Side-chain replacements in a nanobody against a MIP18 family-like protein

The target was a MIP18 family-like domain-containing protein from the TACK group of archaea. All structures and effects on binding described here are computed predictions, plausible but never measured.

Target sequence: MSGENDVKEKIIQVLREVYDPEIPVNVYDLGLIYGIDVDQEGNVKIEMTLTAVGCPLAGMIAYRVEEAIKENVPEAKKVDIKIVWDPPWTPERITPEGREILRKVFGYDVVEKWMEHYRK

Starting nanobody: EVQLLESGGGEVQPGGSLRLSCAASGFTFSGISMSWYRQAPGKQREWVSHISWDDLTNYAESVKGRFTISRDNAKNTLYLQMSSLRAEDTAVYYCARDLGPGPREADVWGQGTLVTVKP

Folding the sequences together gives this model.
Amino acid sequence: MSGENDVKEKIIQVLREVYDPEIPVNVYDLGLIYGIDVDQEGNVKIEMTLTAVGCPLAGMIAYRVEEAIKENVPEAKKVDIKIVWDPPWTPERITPEGREILRKVFGYDVVEKWMEHYRK
Amino acid sequence: EVQLLESGGGEVQPGGSLRLSCAASGFTFSGISMSWYRQAPGKQREWVSHISWDDLTNYAESVKGRFTISRDNAKNTLYLQMSSLRAEDTAVYYCARDLGPGPREADVWGQGTLVTVKP
Repeated sequence: MSGENDVKEKIIQVLREVYDPEIPVNVYDLGLIYGIDVDQEGNVKIEMTLTAVGCPLAGMIAYRVEEAIKENVPEAKKVDIKIVWDPPWTPERITPEGREILRKVFGYDVVEKWMEHYRK
Repeated sequence: EVQLLESGGGEVQPGGSLRLSCAASGFTFSGISMSWYRQAPGKQREWVSHISWDDLTNYAESVKGRFTISRDNAKNTLYLQMSSLRAEDTAVYYCARDLGPGPREADVWGQGTLVTVKP
């Protein structure tokens, strides 16, 4: 029975369709998802962060994630999104796919530029 | 080559209006957050307004309600509609390509366009 892993993969695919409003990359490839837990009863817990502490859009982004999962993953009976700030997000969390998207948009490896600031 | 070119500056009376344009080339404009900045003589450059790639807008408190940022992705152009202009709005205005979520800075700047509001 592949239930929890199949549901988790569906959730990941849904998260790849939810975008950050400031950075044109989905929340999964931007490295905002810290954890996805799915139990056998369809309870889904997602820990995620944002790229800027105190973002006034935190509630809206969490709502968009919750609604996208509920709409597209019928096995997800209850979805709980928790915004966390520890550990802080850094550009190192951006996936190779997210880094390539940003490289195409900016015309250079902007993630490396962002990393210079985070290393200091 | 990434370039930003501002236009539309000039002289205006207090209470007047101007529309600034910023023509962008050499990058995927529709995927990029953009800002306007300004620098008055003898002062540090200050942020004025921001528009995200997803059309979310933000404004400095000093211009809120008077200035409107917008973009036309089909024309690769950023705009700043300025109204109810005051003498304190006199500055060279710059459009800028925002660098992203890290430090608050831009990686590409235009050369600027001068806005003068007569005393």

Residues are numbered sequentially along each chain, not by an antibody scheme. In the starting model, the nanobody's CDR2 lay against the target loop running from Tyr19 to Pro24. Binder Trp53 covered much of that loop, while Ser33, His50 and Ser52 of the binder hydrogen-bonded to it. In CDR1, Ile32 rested on the target's helical residues Val105 and Phe106.

In CDR3, Arg97 hydrogen-bonded to the backbone of target Phe106, and Asp107 to target Tyr108. The stretch between them followed the target helix bearing Lys113, Trp114 and His117. Each variant was compared with the working design, meaning the best one up to that point.

1. Changing glycine 102 to isoleucine in CDR3 is expected to help greatly. The glycine had only grazed target Tyr118, whereas isoleucine lay against target Trp114 and His117. Covering these rings with a hydrophobic side chain probably outweighed the loss of contact between binder Pro103 and target His117. This variant became the working design.

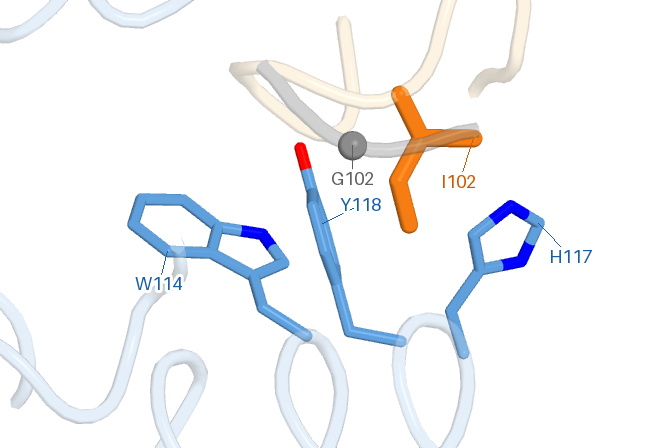
Glycine 102 to isoleucine, with the old residue in gray, the new one in orange, and target Trp114, His117 and Tyr118 in blue. These views use one predicted model apiece and draw its polar contacts as dashes; the text follows the consensus of the predictions, so the two can differ.

2. Shortening leucine 99 to valine in CDR3 is expected to hurt. Leucine had pressed against target Lys113 and Trp114, with a hydrogen bond from its backbone to the latter. Valine only brushed these residues and their neighbours, apparently too short to fill the space. Leucine was kept.

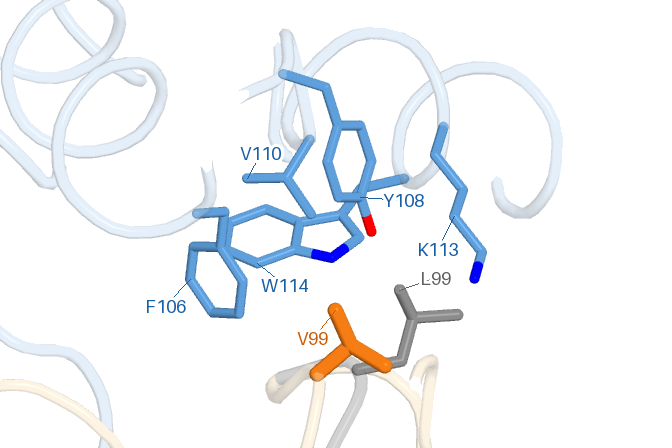
Leucine 99 to valine, with target Phe106, Tyr108, Val110, Lys113 and Trp114.

3. The CDR2 replacement of tryptophan 53 to lysine is expected to hurt. Lysine still lay along target Pro21 to Pro24 and bonded to the Asp20 backbone, but it lost the contact with Tyr19 and the hydrogen bonds to the backbone of Pro21 and Ile23. A broad, rigid ring seemed to suit this proline-containing loop better than a flexible, charged chain, and tryptophan stayed.

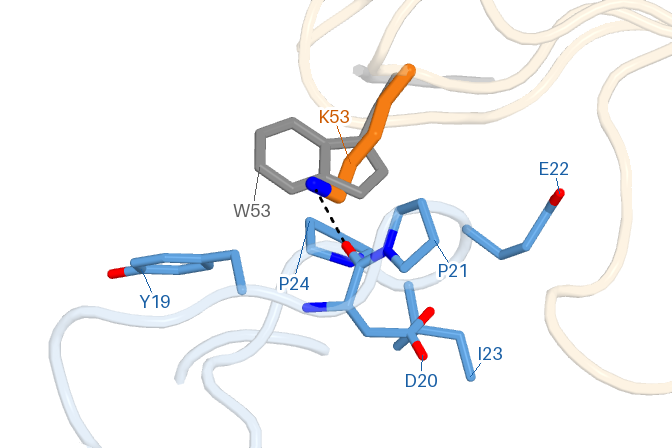
Tryptophan 53 to lysine, beside target residues Tyr19 through Pro24.

4. Converting aspartate 107 to tyrosine in CDR3 is expected to hurt badly. Aspartate had hydrogen-bonded to target Tyr108. The variant could not be placed reliably on the target, so its contacts were unknown, although a bulky ring would plausibly be a poor substitute for a small carboxylate. The working design was unchanged.

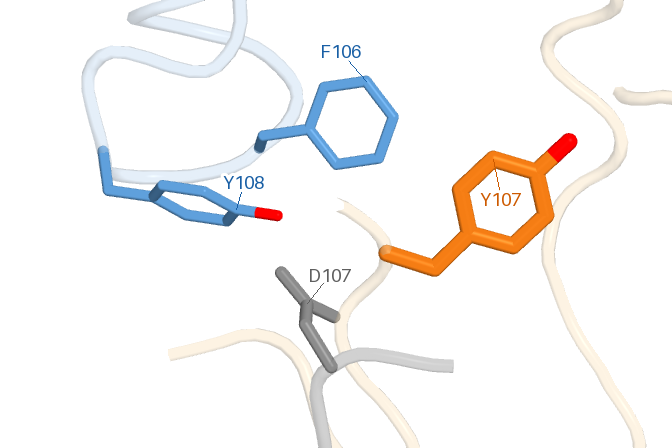
Aspartate 107 to tyrosine, with target Phe106 and Tyr108.

5. In CDR1, phenylalanine 27 to leucine is expected to make little difference. Phenylalanine had only skimmed target Val105, and leucine made no consistent contact. Binder Ile32 also lost its packing against target Val105 and Phe106, and the contacts did not explain why this cost so little. The replacement was not adopted.

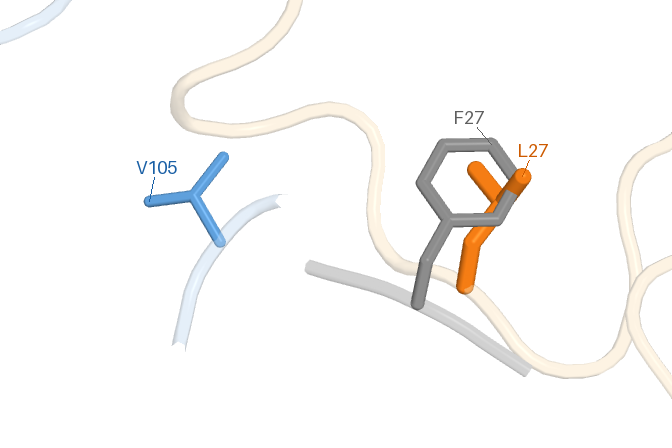
Phenylalanine 27 to leucine, with target Val105.

6. Changing leucine 99 to glutamine is expected to hurt severely. Leucine had held this part of CDR3 against target Lys113 and Trp114, but with glutamine no dependable binding arrangement emerged. Since glutamine has ample length, its polar amide was the likelier problem in these largely nonpolar surroundings. Leucine remained.

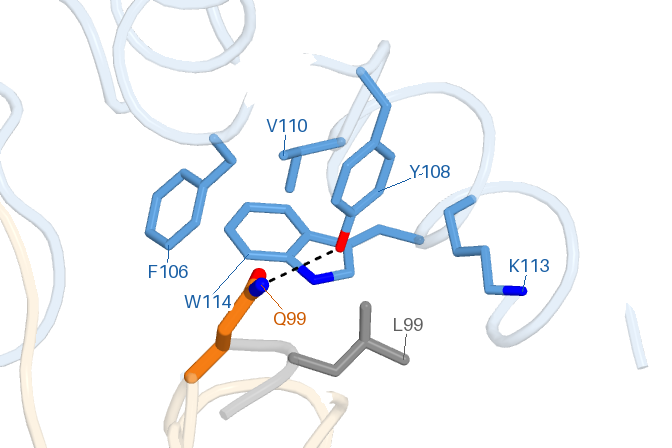
Leucine 99 to glutamine, with target Phe106, Tyr108, Val110, Lys113 and Trp114.

7. The CDR3 replacement of glycine 100 to proline is expected to help. Where glycine had just reached target Trp114, proline sat against target Glu22 and Ile23. Binder Ser33 gained a hydrogen bond to target Glu22 and binder Pro101 met target Tyr118, although binder Leu99 lost its backbone bond to Trp114. Proline may have both added contact surface and stiffened the loop. It was carried forward.

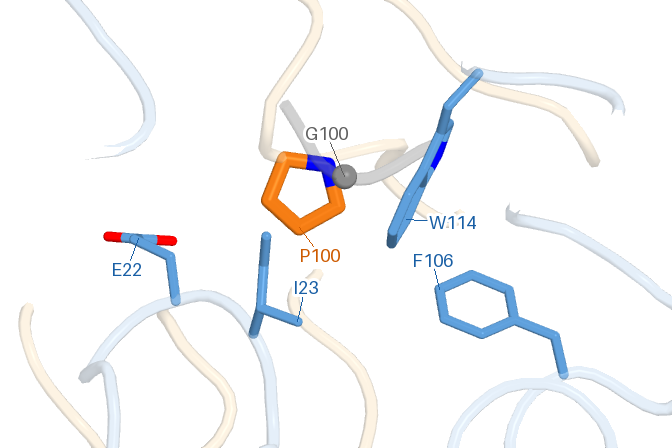
Glycine 100 to proline, with target Glu22, Ile23, Phe106 and Trp114.

8. Enlarging glycine 31 to leucine in CDR1 is expected to help. Glancing contacts with target Pro24 and Val105 became full packing. The new side chain bridged nonpolar residues from a loop and a helix of the target, which probably accounted for the gain. Leucine joined the working design.

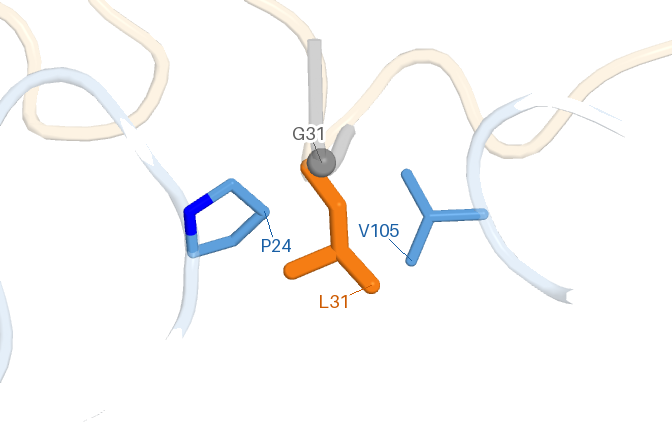
Glycine 31 to leucine, with target Pro24 and Val105.

9. Little change is expected from leucine 56 to tryptophan in CDR2. In the working design, leucine touched target Pro21 and the helical residues Leu57 and Met60. Tryptophan kept only the helical contacts, so its extra bulk found no new partner, and it was not retained.

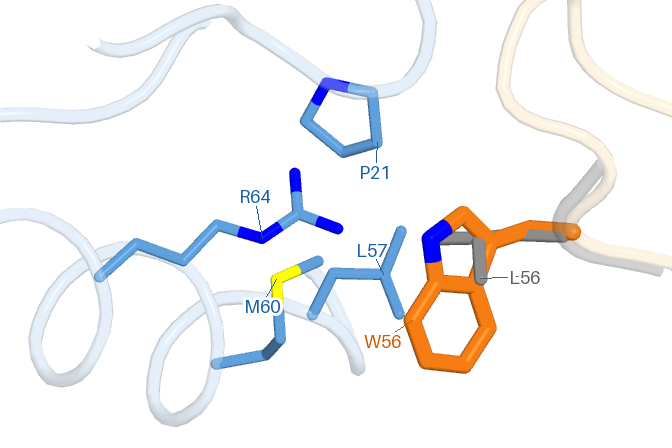
Leucine 56 to tryptophan, with target Pro21, Leu57, Met60 and Arg64.

10. In CDR3, proline 101 to arginine is expected to hurt. Proline had nestled among target Ile23, Trp89, Trp114 and Tyr118. Arginine met Ile23 and Thr51 but gave up the aromatic residues, and the contacts of binder Leu99 and Pro100 were rearranged. This hydrophobic hollow seemed to prefer a compact ring to a long, charged chain, and proline stayed.

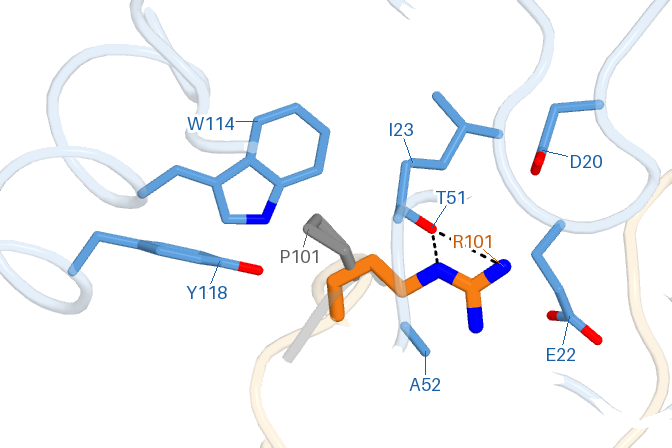
Proline 101 to arginine, with target residues including Ile23, Thr51, Trp114 and Tyr118.

11. Lengthening aspartate 54 to glutamate in CDR2 is expected to be neutral. Both acids rested on target Pro21 and formed a salt bridge with target Arg64, suggesting that the charge pair tolerated either length. A new hydrogen bond from the backbone of binder Pro101 to target Tyr118 brought no evident benefit. Aspartate was kept.

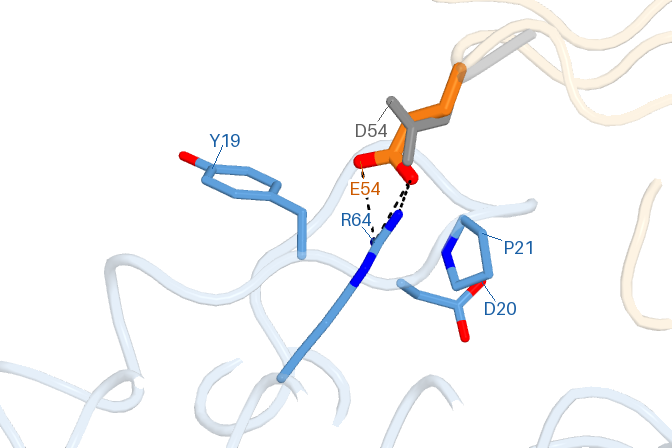
Aspartate 54 to glutamate, with target Tyr19, Asp20, Pro21 and Arg64.

12. The CDR1 replacement of isoleucine 32 to tryptophan is expected to hurt. Tryptophan kept the contact with target Phe106 but lost Val105, and the nanobody shifted. Some contacts formed elsewhere, but binder Leu31 left target Pro24, and binder Ser33 and His50 each lost an interaction with target Glu22. The large ring probably pushed its neighbours out of position. Isoleucine remained.

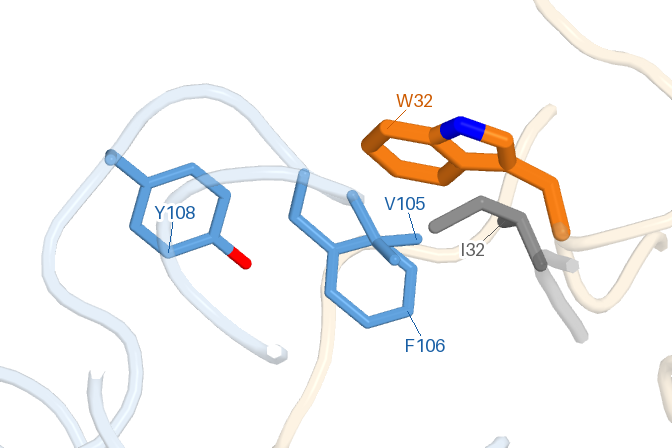
Isoleucine 32 to tryptophan, with target Val105, Phe106 and Tyr108.

13. Changing aspartate 107 to isoleucine is expected to hurt greatly. The CDR3 aspartate had both leaned on and hydrogen-bonded to target Tyr108, whereas the variant had no trustworthy placement. Together with the tyrosine result, this suggested a need for a small polar or acidic group that bulk could not meet. Aspartate stayed.

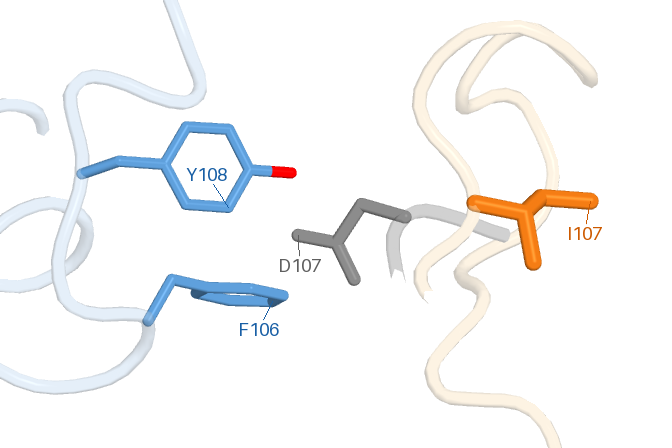
Aspartate 107 to isoleucine, with target Phe106 and Tyr108.

14. Trimming leucine 56 to valine is expected to leave binding about the same. Valine retained target Leu57 but no longer reached Pro21 or Met60. With larger and smaller hydrophobic residues both tolerated, exact fit at this CDR2 position appeared unimportant. The working design kept leucine.

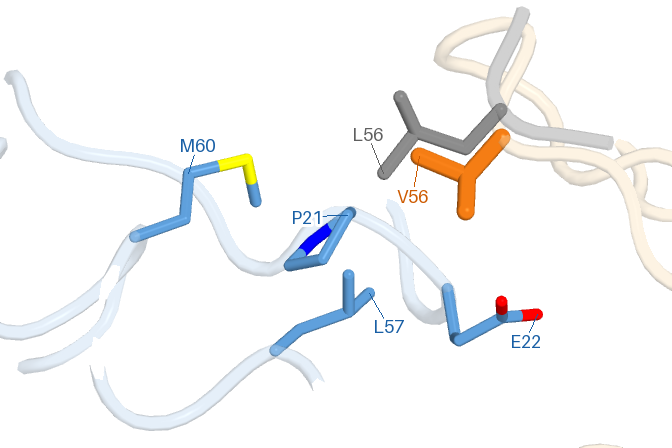
Leucine 56 to valine, with target Pro21, Glu22, Leu57 and Met60.

15. In CDR3, isoleucine 102 to phenylalanine is expected to hurt. The ring kept target Trp114 and His117 and added Tyr118. However, binder Leu99 traded target Phe106 for Trp114, and binder Asp107 lost its packing against target Tyr108. The larger residue may have gained its contact by unsettling the rest of the loop. Isoleucine was retained.

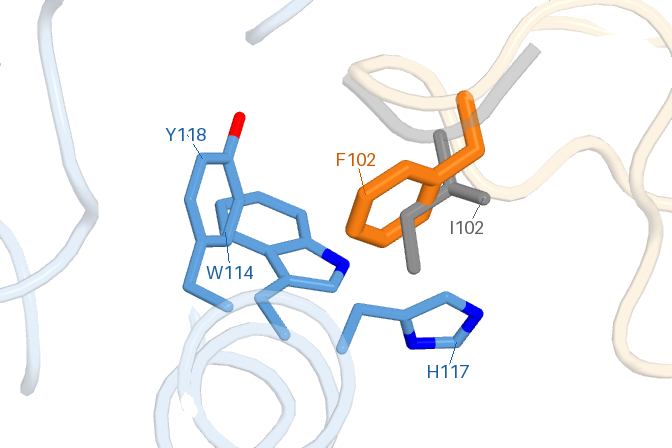
Isoleucine 102 to phenylalanine, with target Trp114, His117 and Tyr118.

16. Converting arginine 97 to glutamine in CDR3 is expected to hurt badly. Glutamine preserved both the packing against target Phe106 and the bond to its backbone, so local contacts did not explain the result. Elsewhere, binder Val2, Phe27 and Thr28 gained contacts along target Val105 to Gly107, while binder His50 and Ser52 lost interactions at target Pro21 and Glu22. Arginine, which was kept, may have helped to hold CDR2 in place indirectly.

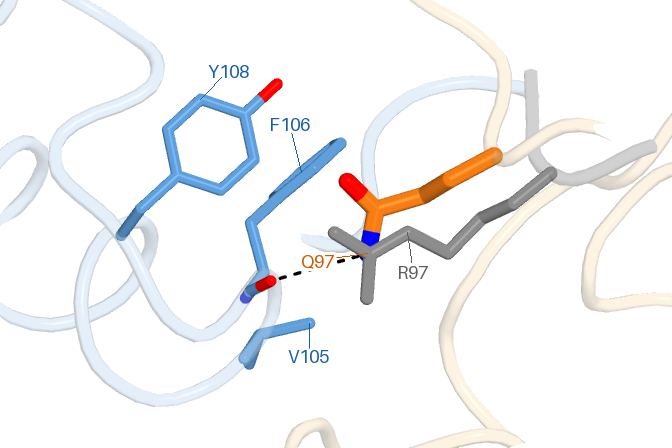
Arginine 97 to glutamine, with target Val105, Phe106 and Tyr108.

17. No appreciable change is expected from leucine 99 to isoleucine. The new CDR3 residue kept leucine's contacts with target Phe106 and Lys113, added Val110, and bonded through its backbone to Trp114. Because isoleucine branches near the backbone just as valine does, valine's shortcoming was probably its size. Leucine stayed.

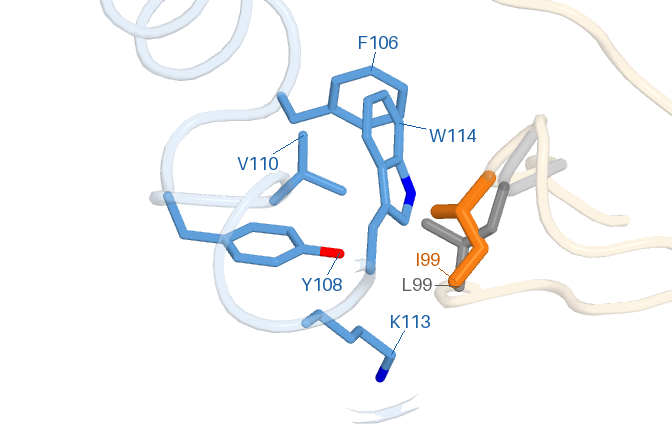
Leucine 99 to isoleucine, with target Phe106, Tyr108, Val110, Lys113 and Trp114.

18. The CDR2 replacement of serine 52 to threonine is expected neither to help nor to hurt. Threonine preserved the bond to the target Pro21 backbone and the contact with Glu22, and added packing against Pro21. Binder His50 lost its hold on target Glu22, perhaps offsetting that gain. Serine was kept.

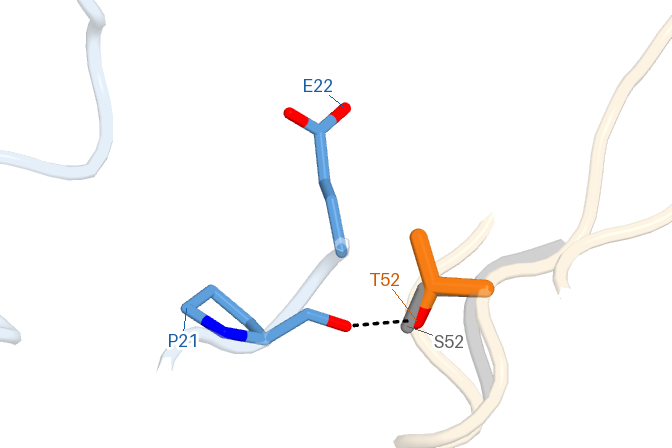
Serine 52 to threonine, with target Pro21 and Glu22.

The best design in the series combined glycine 102 to isoleucine, glycine 100 to proline and glycine 31 to leucine. Its interface was modelled with confidence, and together these replacements are expected to help greatly relative to the start.

Final nanobody: EVQLLESGGGEVQPGGSLRLSCAASGFTFSLISMSWYRQAPGKQREWVSHISWDDLTNYAESVKGRFTISRDNAKNTLYLQMSSLRAEDTAVYYCARDLPPIPREADVWGQGTLVTVKP

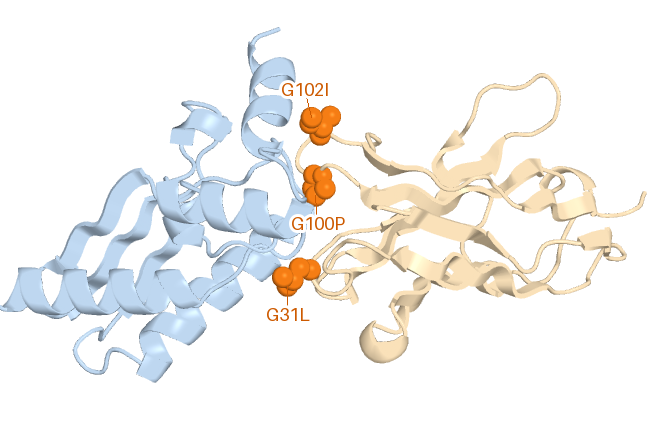
The whole final complex, with the target in pale blue, the binder in pale orange and the side chains that differ from the start as orange spheres.

Overall, the predictions favored a binder with moderately sized nonpolar side chains where glycine had left target surface uncovered. Binder Leu31 lay against target Pro24 and Val105, binder Pro100 against target Glu22 and Ile23, and binder Ile102 against target Trp114 and His117. They also favored tryptophan at binder position 53 along the target loop, proline at 101 in the aromatic hollow, and leucine or isoleucine at 99. Among the polar binder residues varied, Arg97 and Asp107 mattered most, facing target Phe106 and Tyr108.

Binder positions 27, 52 and 54 accepted conservative replacements, and 56 accepted hydrophobic residues of different sizes. The predictions argued against long, positively charged chains at 53 and 101, a short or polar residue at 99, and giving up Arg97 or Asp107. They also disfavored large aromatic rings at 32 and 102, where added bulk came at the expense of neighbouring contacts.